The target is a thiamine-binding protein from Spirochaetota.

Target sequence: MQVKSSCAIQVVPIGIEDKSNMYEFIDFAINIIKESNLKYLVTPFETVIEGNLVEILALIEKVNDTLLKKGLKTICMNIKLWSGDIGTIEEKLEKYT

Starting minibinder sequence: SEFEELDIAMIRRYFDIAFGEDAPGEIKKLAADAMKDAEKGDAKAFYKNFRKLRALAEKIYKDDPSALGAMNAARNIARSYFKDFYGVKDDDQ

Computed backbone of the complex, before any changes:
Amino acid sequence: MQVKSSCAIQVVPIGIEDKSNMYEFIDFAINIIKESNLKYLVTPFETVIEGNLVEILALIEKVNDTLLKKGLKTICMNIKLWSGDIGTIEEKLEKYT
Amino acid sequence: SEFEELDIAMIRRYFDIAFGEDAPGEIKKLAADAMKDAEKGDAKAFYKNFRKLRALAEKIYKDDPSALGAMNAARNIARSYFKDFYGVKDDDQ
Repeated sequence: MQVKSSCAIQVVPIGIEDKSNMYEFIDFAINIIKESNLKYLVTPFETVIEGNLVEILALIEKVNDTLLKKGLKTICMNIKLWSGDIGTIEEKLEKYT
Repeated sequence: SEFEELDIAMIRRYFDIAFGEDAPGEIKKLAADAMKDAEKGDAKAFYKNFRKLRALAEKIYKDDPSALGAMNAARNIARSYFKDFYGVKDDDQ
């Protein structure tokens, strides 16, 4: 049985003075998530991802390593992770639509 | 490139996490074949071998969600790798 998890990730590039360049790193991270084959929802503060725990952890590692190789000196990632008997993105949003 | 090498290393790493030295021989052979396919950039061959691997692994590792998750992580990374570096479209799976 695969572990079901939901993860909110916020990528905060550190040490970038140019706001436009900072957003380029954030957009690059979001694109990695969009191409990951995992369900996701982009929000103004964070991107929500759902799937198997190991699949989510592998995606987080890829974001981390790719941004550092792209030239980001320091990356902060704020992560909230829930596993087990939890609702899907659709189920959590259903009562507000 | 560094990004291509990163993806290849991660695909290999997650297959290795999924299937240790004690994995059945057929599992190890299919994973190794899929890994060779990824190194060549041959998405069609990769997915053919991966489908065989997944079918067998789902039976053997039905009570090991970490192994199945790692196997699927390798496939997910391979999917984006083929798209990024070899122009493969999603419908080739």

All structures and outcomes described here are computed predictions rather than experimental measurements.

The first design substitutes M10→K in helix 1 of the binder, where methionine rests against target E61 and K62. It scores below the starting sequence, which remains the incumbent. The complex cannot be modelled with confidence, but a plausible reading is that lysine replaces nonpolar packing with a positive charge too close to target K62.

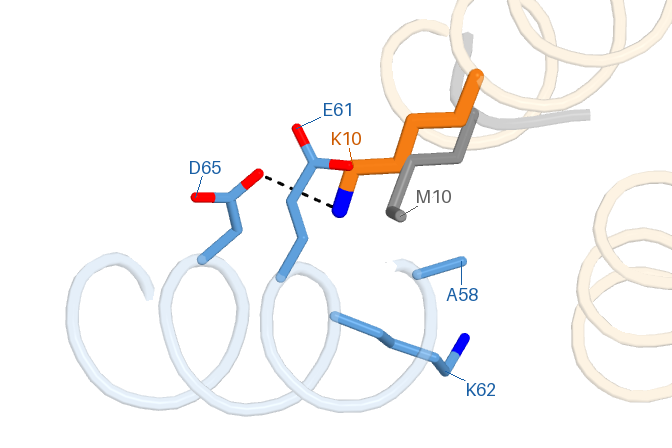
Binder M10→K, with the old side chain in gray, the new one in orange, and target A58, E61, K62 and D65 in blue. Throughout, dashed lines are the polar contacts of just the one model drawn; a bond that most other predictions lack is treated as absent in the text.

In binder helix 4, G69→D is paired with A70→G. The glycine grazes target N52, V54 and E55, and the alanine grazes V54. The pair is predicted to be damaging, and no reliable binding mode emerges. Aspartate may crowd the surface or repel target E55, while the new glycine may loosen the helix; these effects cannot be separated.

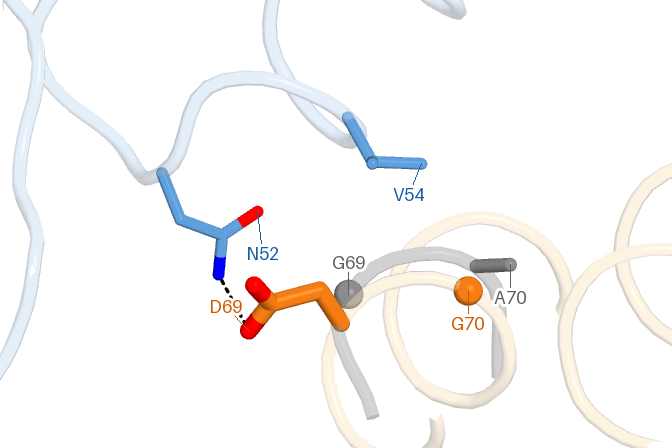
Binder G69→D and A70→G beside target N52 and V54.

The next design combines S66→E and A73→V in the same helix. Both original residues lightly contact target V54, and the alanine also brushes E55 and A58. Predicted binding is much weaker, and the binder's placement is uncertain. Since both side chains grow, either could be holding the helix away from the target.

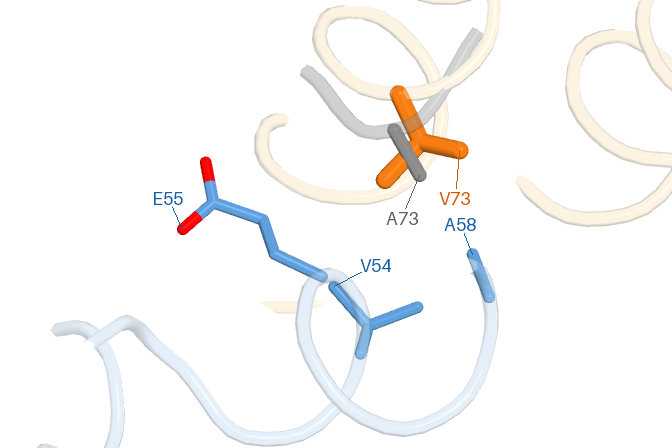
Binder A73→V with target V54, E55 and A58.

G69→K alone replaces the binder glycine that skims target N52, V54 and E55. This design scores far below the incumbent and yields no dependable complex. With both acidic and basic replacements appearing in weaker-scoring designs, lack of room is a likelier explanation than the sign of the charge.

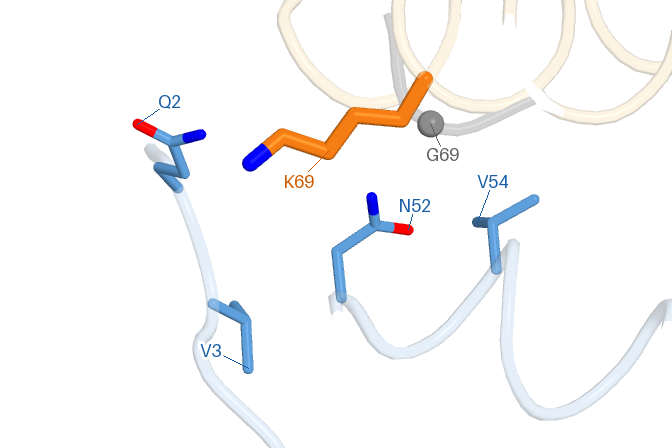
Binder G69→K among target Q2, V3, N52 and V54.

Y14→D in helix 1 is tested with K62→N in a binder loop. The tyrosine lies against target V54 and A58 and hydrogen-bonds to E61, while binder K62 makes a backbone-to-backbone hydrogen bond with target M1. The combination is predicted to be severely damaging. Its contacts cannot be assigned confidently, but aspartate would remove the ring's packing and bring a negative charge near target E61. The loop substitution may also contribute.

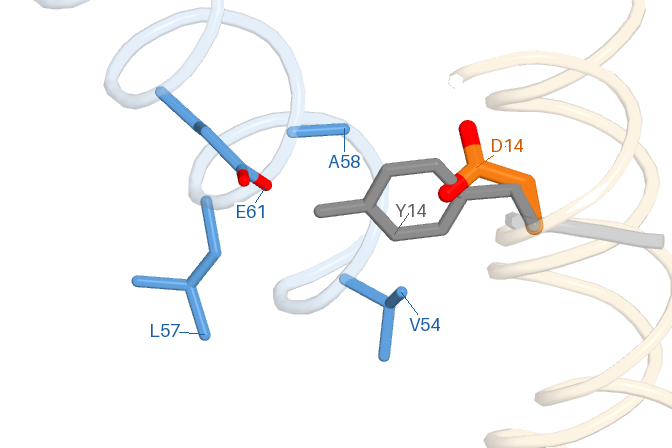
Binder Y14→D, laid onto the incumbent's pose, with target V54, L57, A58 and E61.

Near the start of helix 1, F3→L replaces a ring that sits against target T66, K69 and K70. The substitution is predicted to be advantageous, and this design becomes the incumbent. Leucine makes only glancing contact with target T66 and K69. Elsewhere, binder K83 loses its salt bridge to target E35, and binder D84 comes near that like-charged residue. These contacts do not explain the gain.

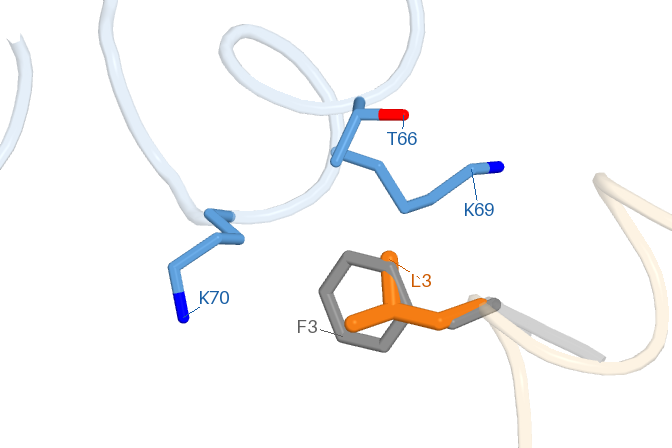
Binder F3→L facing target T66, K69 and K70.

S80→N changes a helix 4 serine that hydrogen-bonds to target K62. The design is predicted to bind more weakly than the incumbent. Asparagine keeps a hydrogen bond to that lysine and adds packing against target E35, so no lost contact accounts for the result. The larger amide may simply fit less comfortably than a hydroxyl.

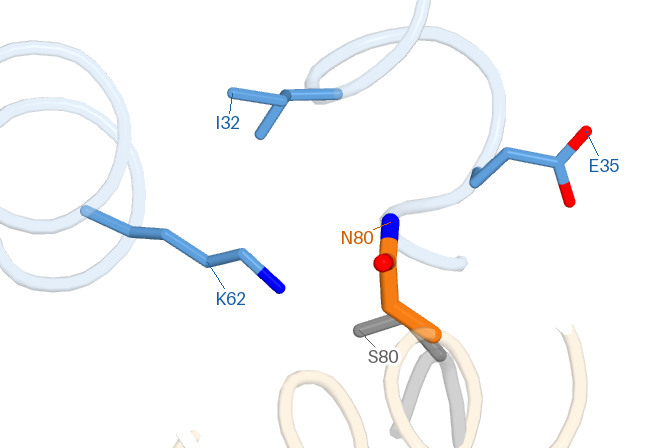
Binder S80→N with target I32, E35 and K62.

R13→H in helix 1 accompanies I77→L in helix 4. The arginine forms a salt bridge with target E61, whereas the isoleucine has no persistent partner on the target. Together they score below the incumbent. Histidine loses touch with the target, although leucine now meets target K62, and binder K83 regains target E35 as binder D84 moves away. The lost salt bridge to E61 may outweigh these gains, histidine being shorter and mostly uncharged.

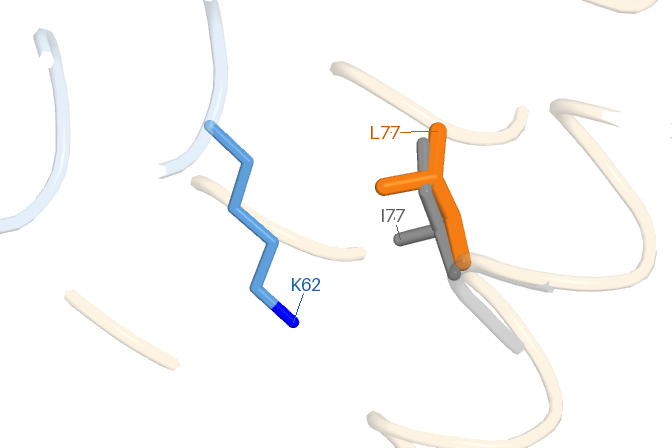
Binder I77→L next to target K62.

R13→K replaces the same arginine, the binder's salt-bridge partner for target E61. Tighter binding is predicted, and K13 joins L3 in the incumbent. Lysine preserves the salt bridge, while binder K83 again pairs with target E35 and binder D84 no longer sits near it. The benefit could come from a better-fitting cation at position 13 or from this distant rearrangement of charges.

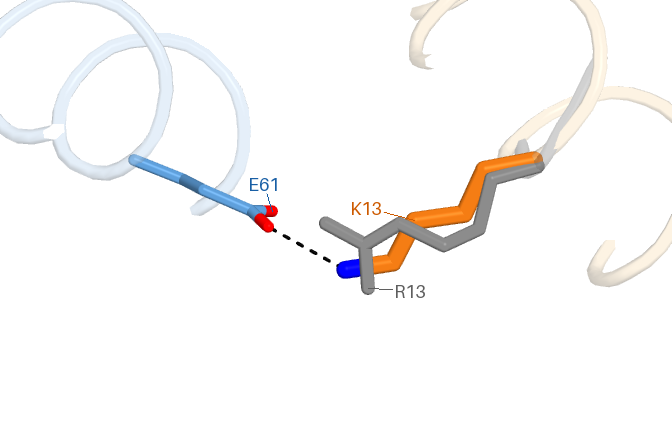
Binder R13→K opposite target E61.

G69→A adds a methyl group where binder helix 4 passes lightly over target N52, V54 and E55. The result falls far below the incumbent. Alanine presses against target N52 and V54, but more contact need not mean a better fit. Considered with the aspartate and lysine variants, this suggests that the helix approaches too closely to accommodate a side chain here.

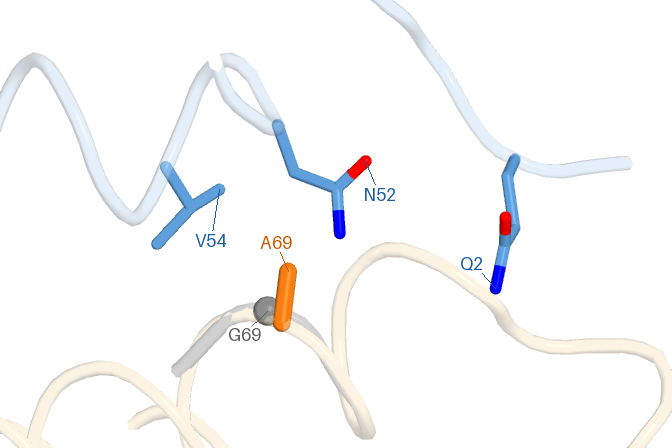
Binder G69→A beside target Q2, N52 and V54.

L3→S alters the helix 1 leucine, which in the current incumbent leans on target K69 and K70. It is predicted to be damaging. Serine makes no lasting contact, and neighbouring binder E2 also loses its packing against target K69. A short polar group probably cannot cover the nonpolar stems of these lysines as leucine does.

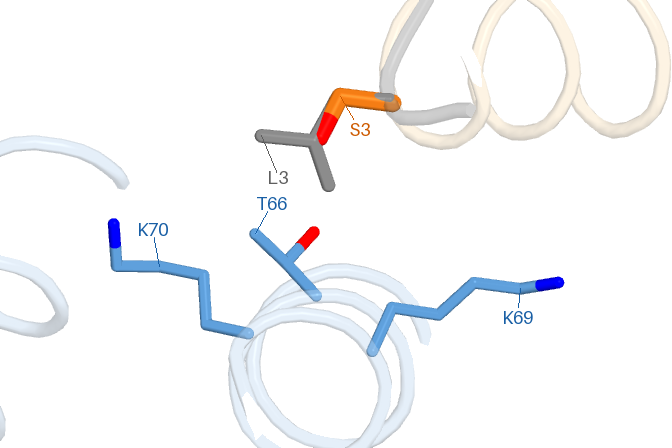
Binder L3→S with target T66, K69 and K70.

E2→D and M10→F are introduced together in helix 1, where the glutamate contacts target K69 and the methionine contacts target E61 and K62. The design scores above the incumbent, and both substitutions are carried forward. Aspartate retains the K69 contact, while phenylalanine keeps methionine's partners and extends to target D65. A broad ring lying across the aliphatic parts of these charged residues could explain the gain, although neither substitution is tested alone.

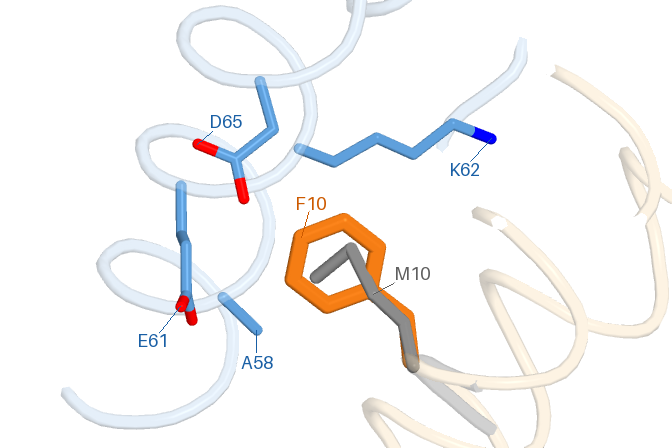
Binder M10→F against target A58, E61, K62 and D65.

One helical turn away, L6→F replaces a binder leucine that now nestles against target D65 and T66. This design is predicted to bind far more weakly. The ring touches the same residues, but binder L3 loses its packing with target K69, and binder S80 its hydrogen bond to target K62. The extra bulk appears to disturb the seating of both helices.

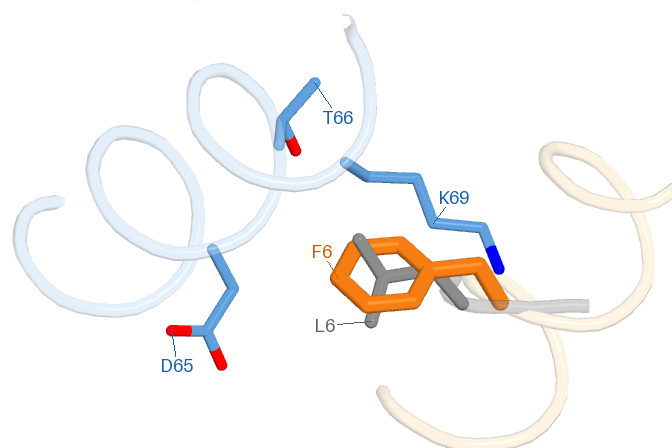
Binder L6→F near target D65, T66 and K69.

R79→I and D84→N both lie in helix 4. The arginine hydrogen-bonds to the backbone of target E35 and rests on N37, while the aspartate has no consistent target contact. The pair is predicted to be tolerated, with no clear change, so the incumbent stays. Isoleucine still meets target N37, asparagine hydrogen-bonds to target E35, and binder S80 also touches E35. However, the binder loses the K83 salt bridge to E35 and the hydrogen bonds from its P65 backbone to target N52 and from its N72 to target E55. Gains and losses may roughly cancel.

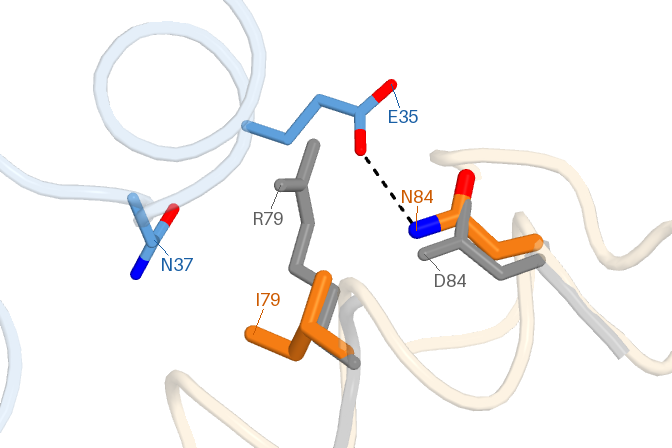
Binder R79→I and D84→N with target E35 and N37.

In helix 1, D7→Q is combined with Y14→A. The aspartate forms a salt bridge with target K62, and the tyrosine covers target A58 while hydrogen-bonding to E61. The design scores far below the incumbent, with no trustworthy arrangement of the two chains. Glutamine lacks the charge and alanine lacks both ring and hydroxyl, so either loss could be responsible.

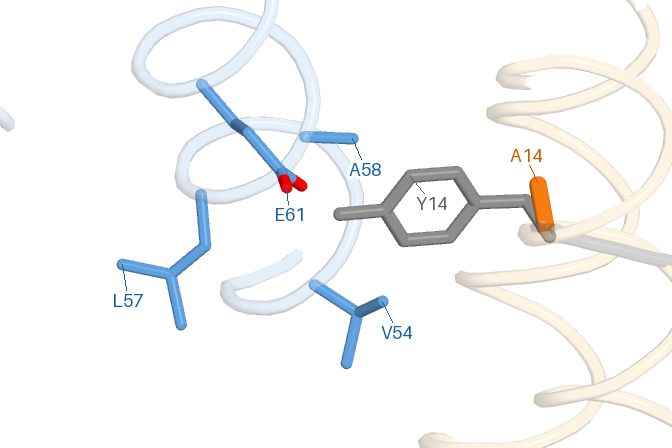
Binder Y14→A, superimposed on the incumbent's pose, with target V54, L57, A58 and E61.

D84→N is then made alone, at the helix 4 position without a stable target partner. It scores about level with the incumbent and is not retained. The hydrogen bond to target E35 reappears, and the same polar contacts of binder P65, N72 and K83 disappear. This exchange therefore does not require R79→I, and the similar outcomes suggest that binder R79 is replaceable, at least alongside N84.

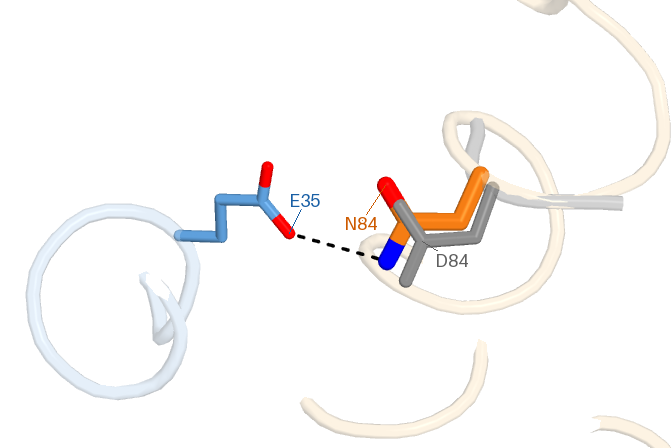
Binder D84→N beside target E35.

D2→L and L3→I alter the start of helix 1, where the aspartate touches target K69 and the leucine touches K69 and K70. Weaker binding is predicted. The new leucine at position 2 finds no regular contact, and the isoleucine settles on target T66 instead. Disengagement from the lysines is a plausible cause, though it cannot be assigned to one substitution.

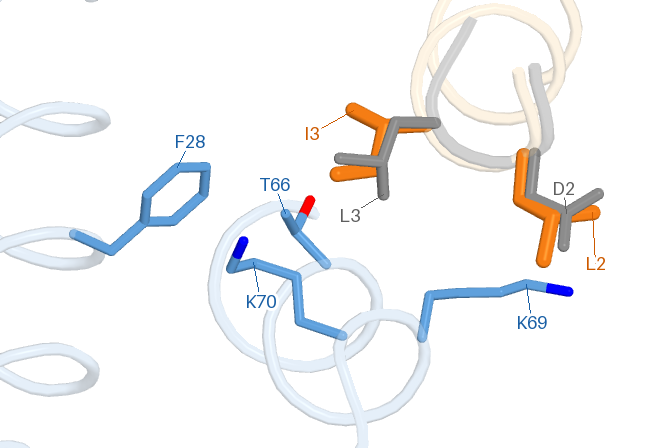
Binder D2→L and L3→I with target F28, T66, K69 and K70.

L6→Y replaces the helix 1 leucine lying against target D65 and T66. The substitution is predicted to be strongly damaging. Tyrosine contacts D65 and hydrogen-bonds to it, but gives up T66. Binder L3 also parts from target K69, and the backbone of binder P65 loses its bond to target N52. As with phenylalanine, the ring seems too bulky for this site.

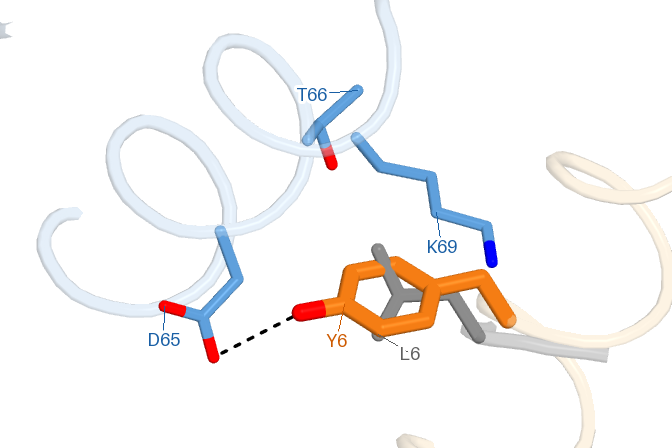
Binder L6→Y near target D65, T66 and K69.

F10→M and K13→R restore starting residues in helix 1, where phenylalanine spans target E61, K62 and D65 and lysine pairs with E61. The design scores far below the incumbent. Arginine keeps the salt bridge, and methionine contacts E61 and K62 but falls short of D65. The result agrees with the earlier preference for lysine and suggests, without isolating it, a contribution from the ring.

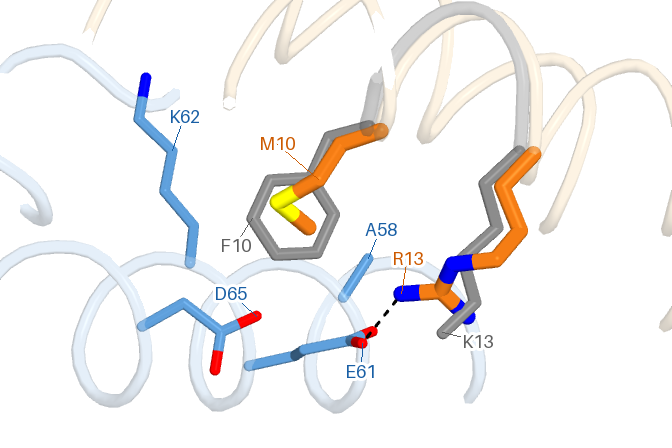
Binder F10→M and K13→R with target A58, E61, K62 and D65.

The best design overall carries E2→D, F3→L, M10→F and R13→K. It scores far above the starting binder, and its interface is modelled with confidence.

Final sequence: SDLEELDIAFIRKYFDIAFGEDAPGEIKKLAADAMKDAEKGDAKAFYKNFRKLRALAEKIYKDDPSALGAMNAARNIARSYFKDFYGVKDDDQ

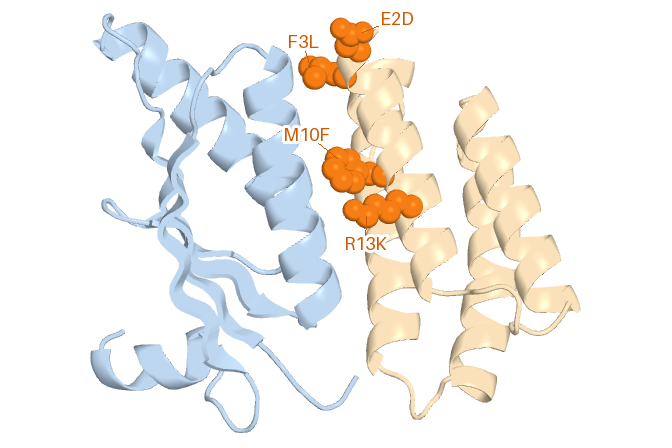
The whole final complex, with the target in pale blue, the binder in pale orange and the side chains that differ from the start as orange spheres.

The predictions favor a binder whose helix 1 follows the target from A58 to K70 with carefully sized nonpolar side chains. Leucine is preferred at binder position 3, against target K69 and K70, and at position 6, against D65 and T66. Phenylalanine, introduced together with binder D2, suits position 10. Complementary polar groups border this packing: binder D7 pairs with target K62, lysine is preferred to arginine at position 13 opposite target E61, and binder Y14 hydrogen-bonds to that same glutamate. The support for D7 and Y14 comes only from their contacts and from combined substitutions.

On helix 4, the predictions favor small residues where the chains approach, particularly glycine at binder position 69 and serine at 80, and possibly the original S66 and A73. The binder's P65 backbone, N72 and N76 hydrogen-bond to target N52, E55 and N37, respectively, while the contacts of binder R79 and K83 with target E35 appear exchangeable. The changes to avoid are aromatic rings at binder position 6, a side chain at 69, serine at 3, lysine at 10, asparagine at 80 and, probably, loss of the positive charge at 13 or the tyrosine at 14.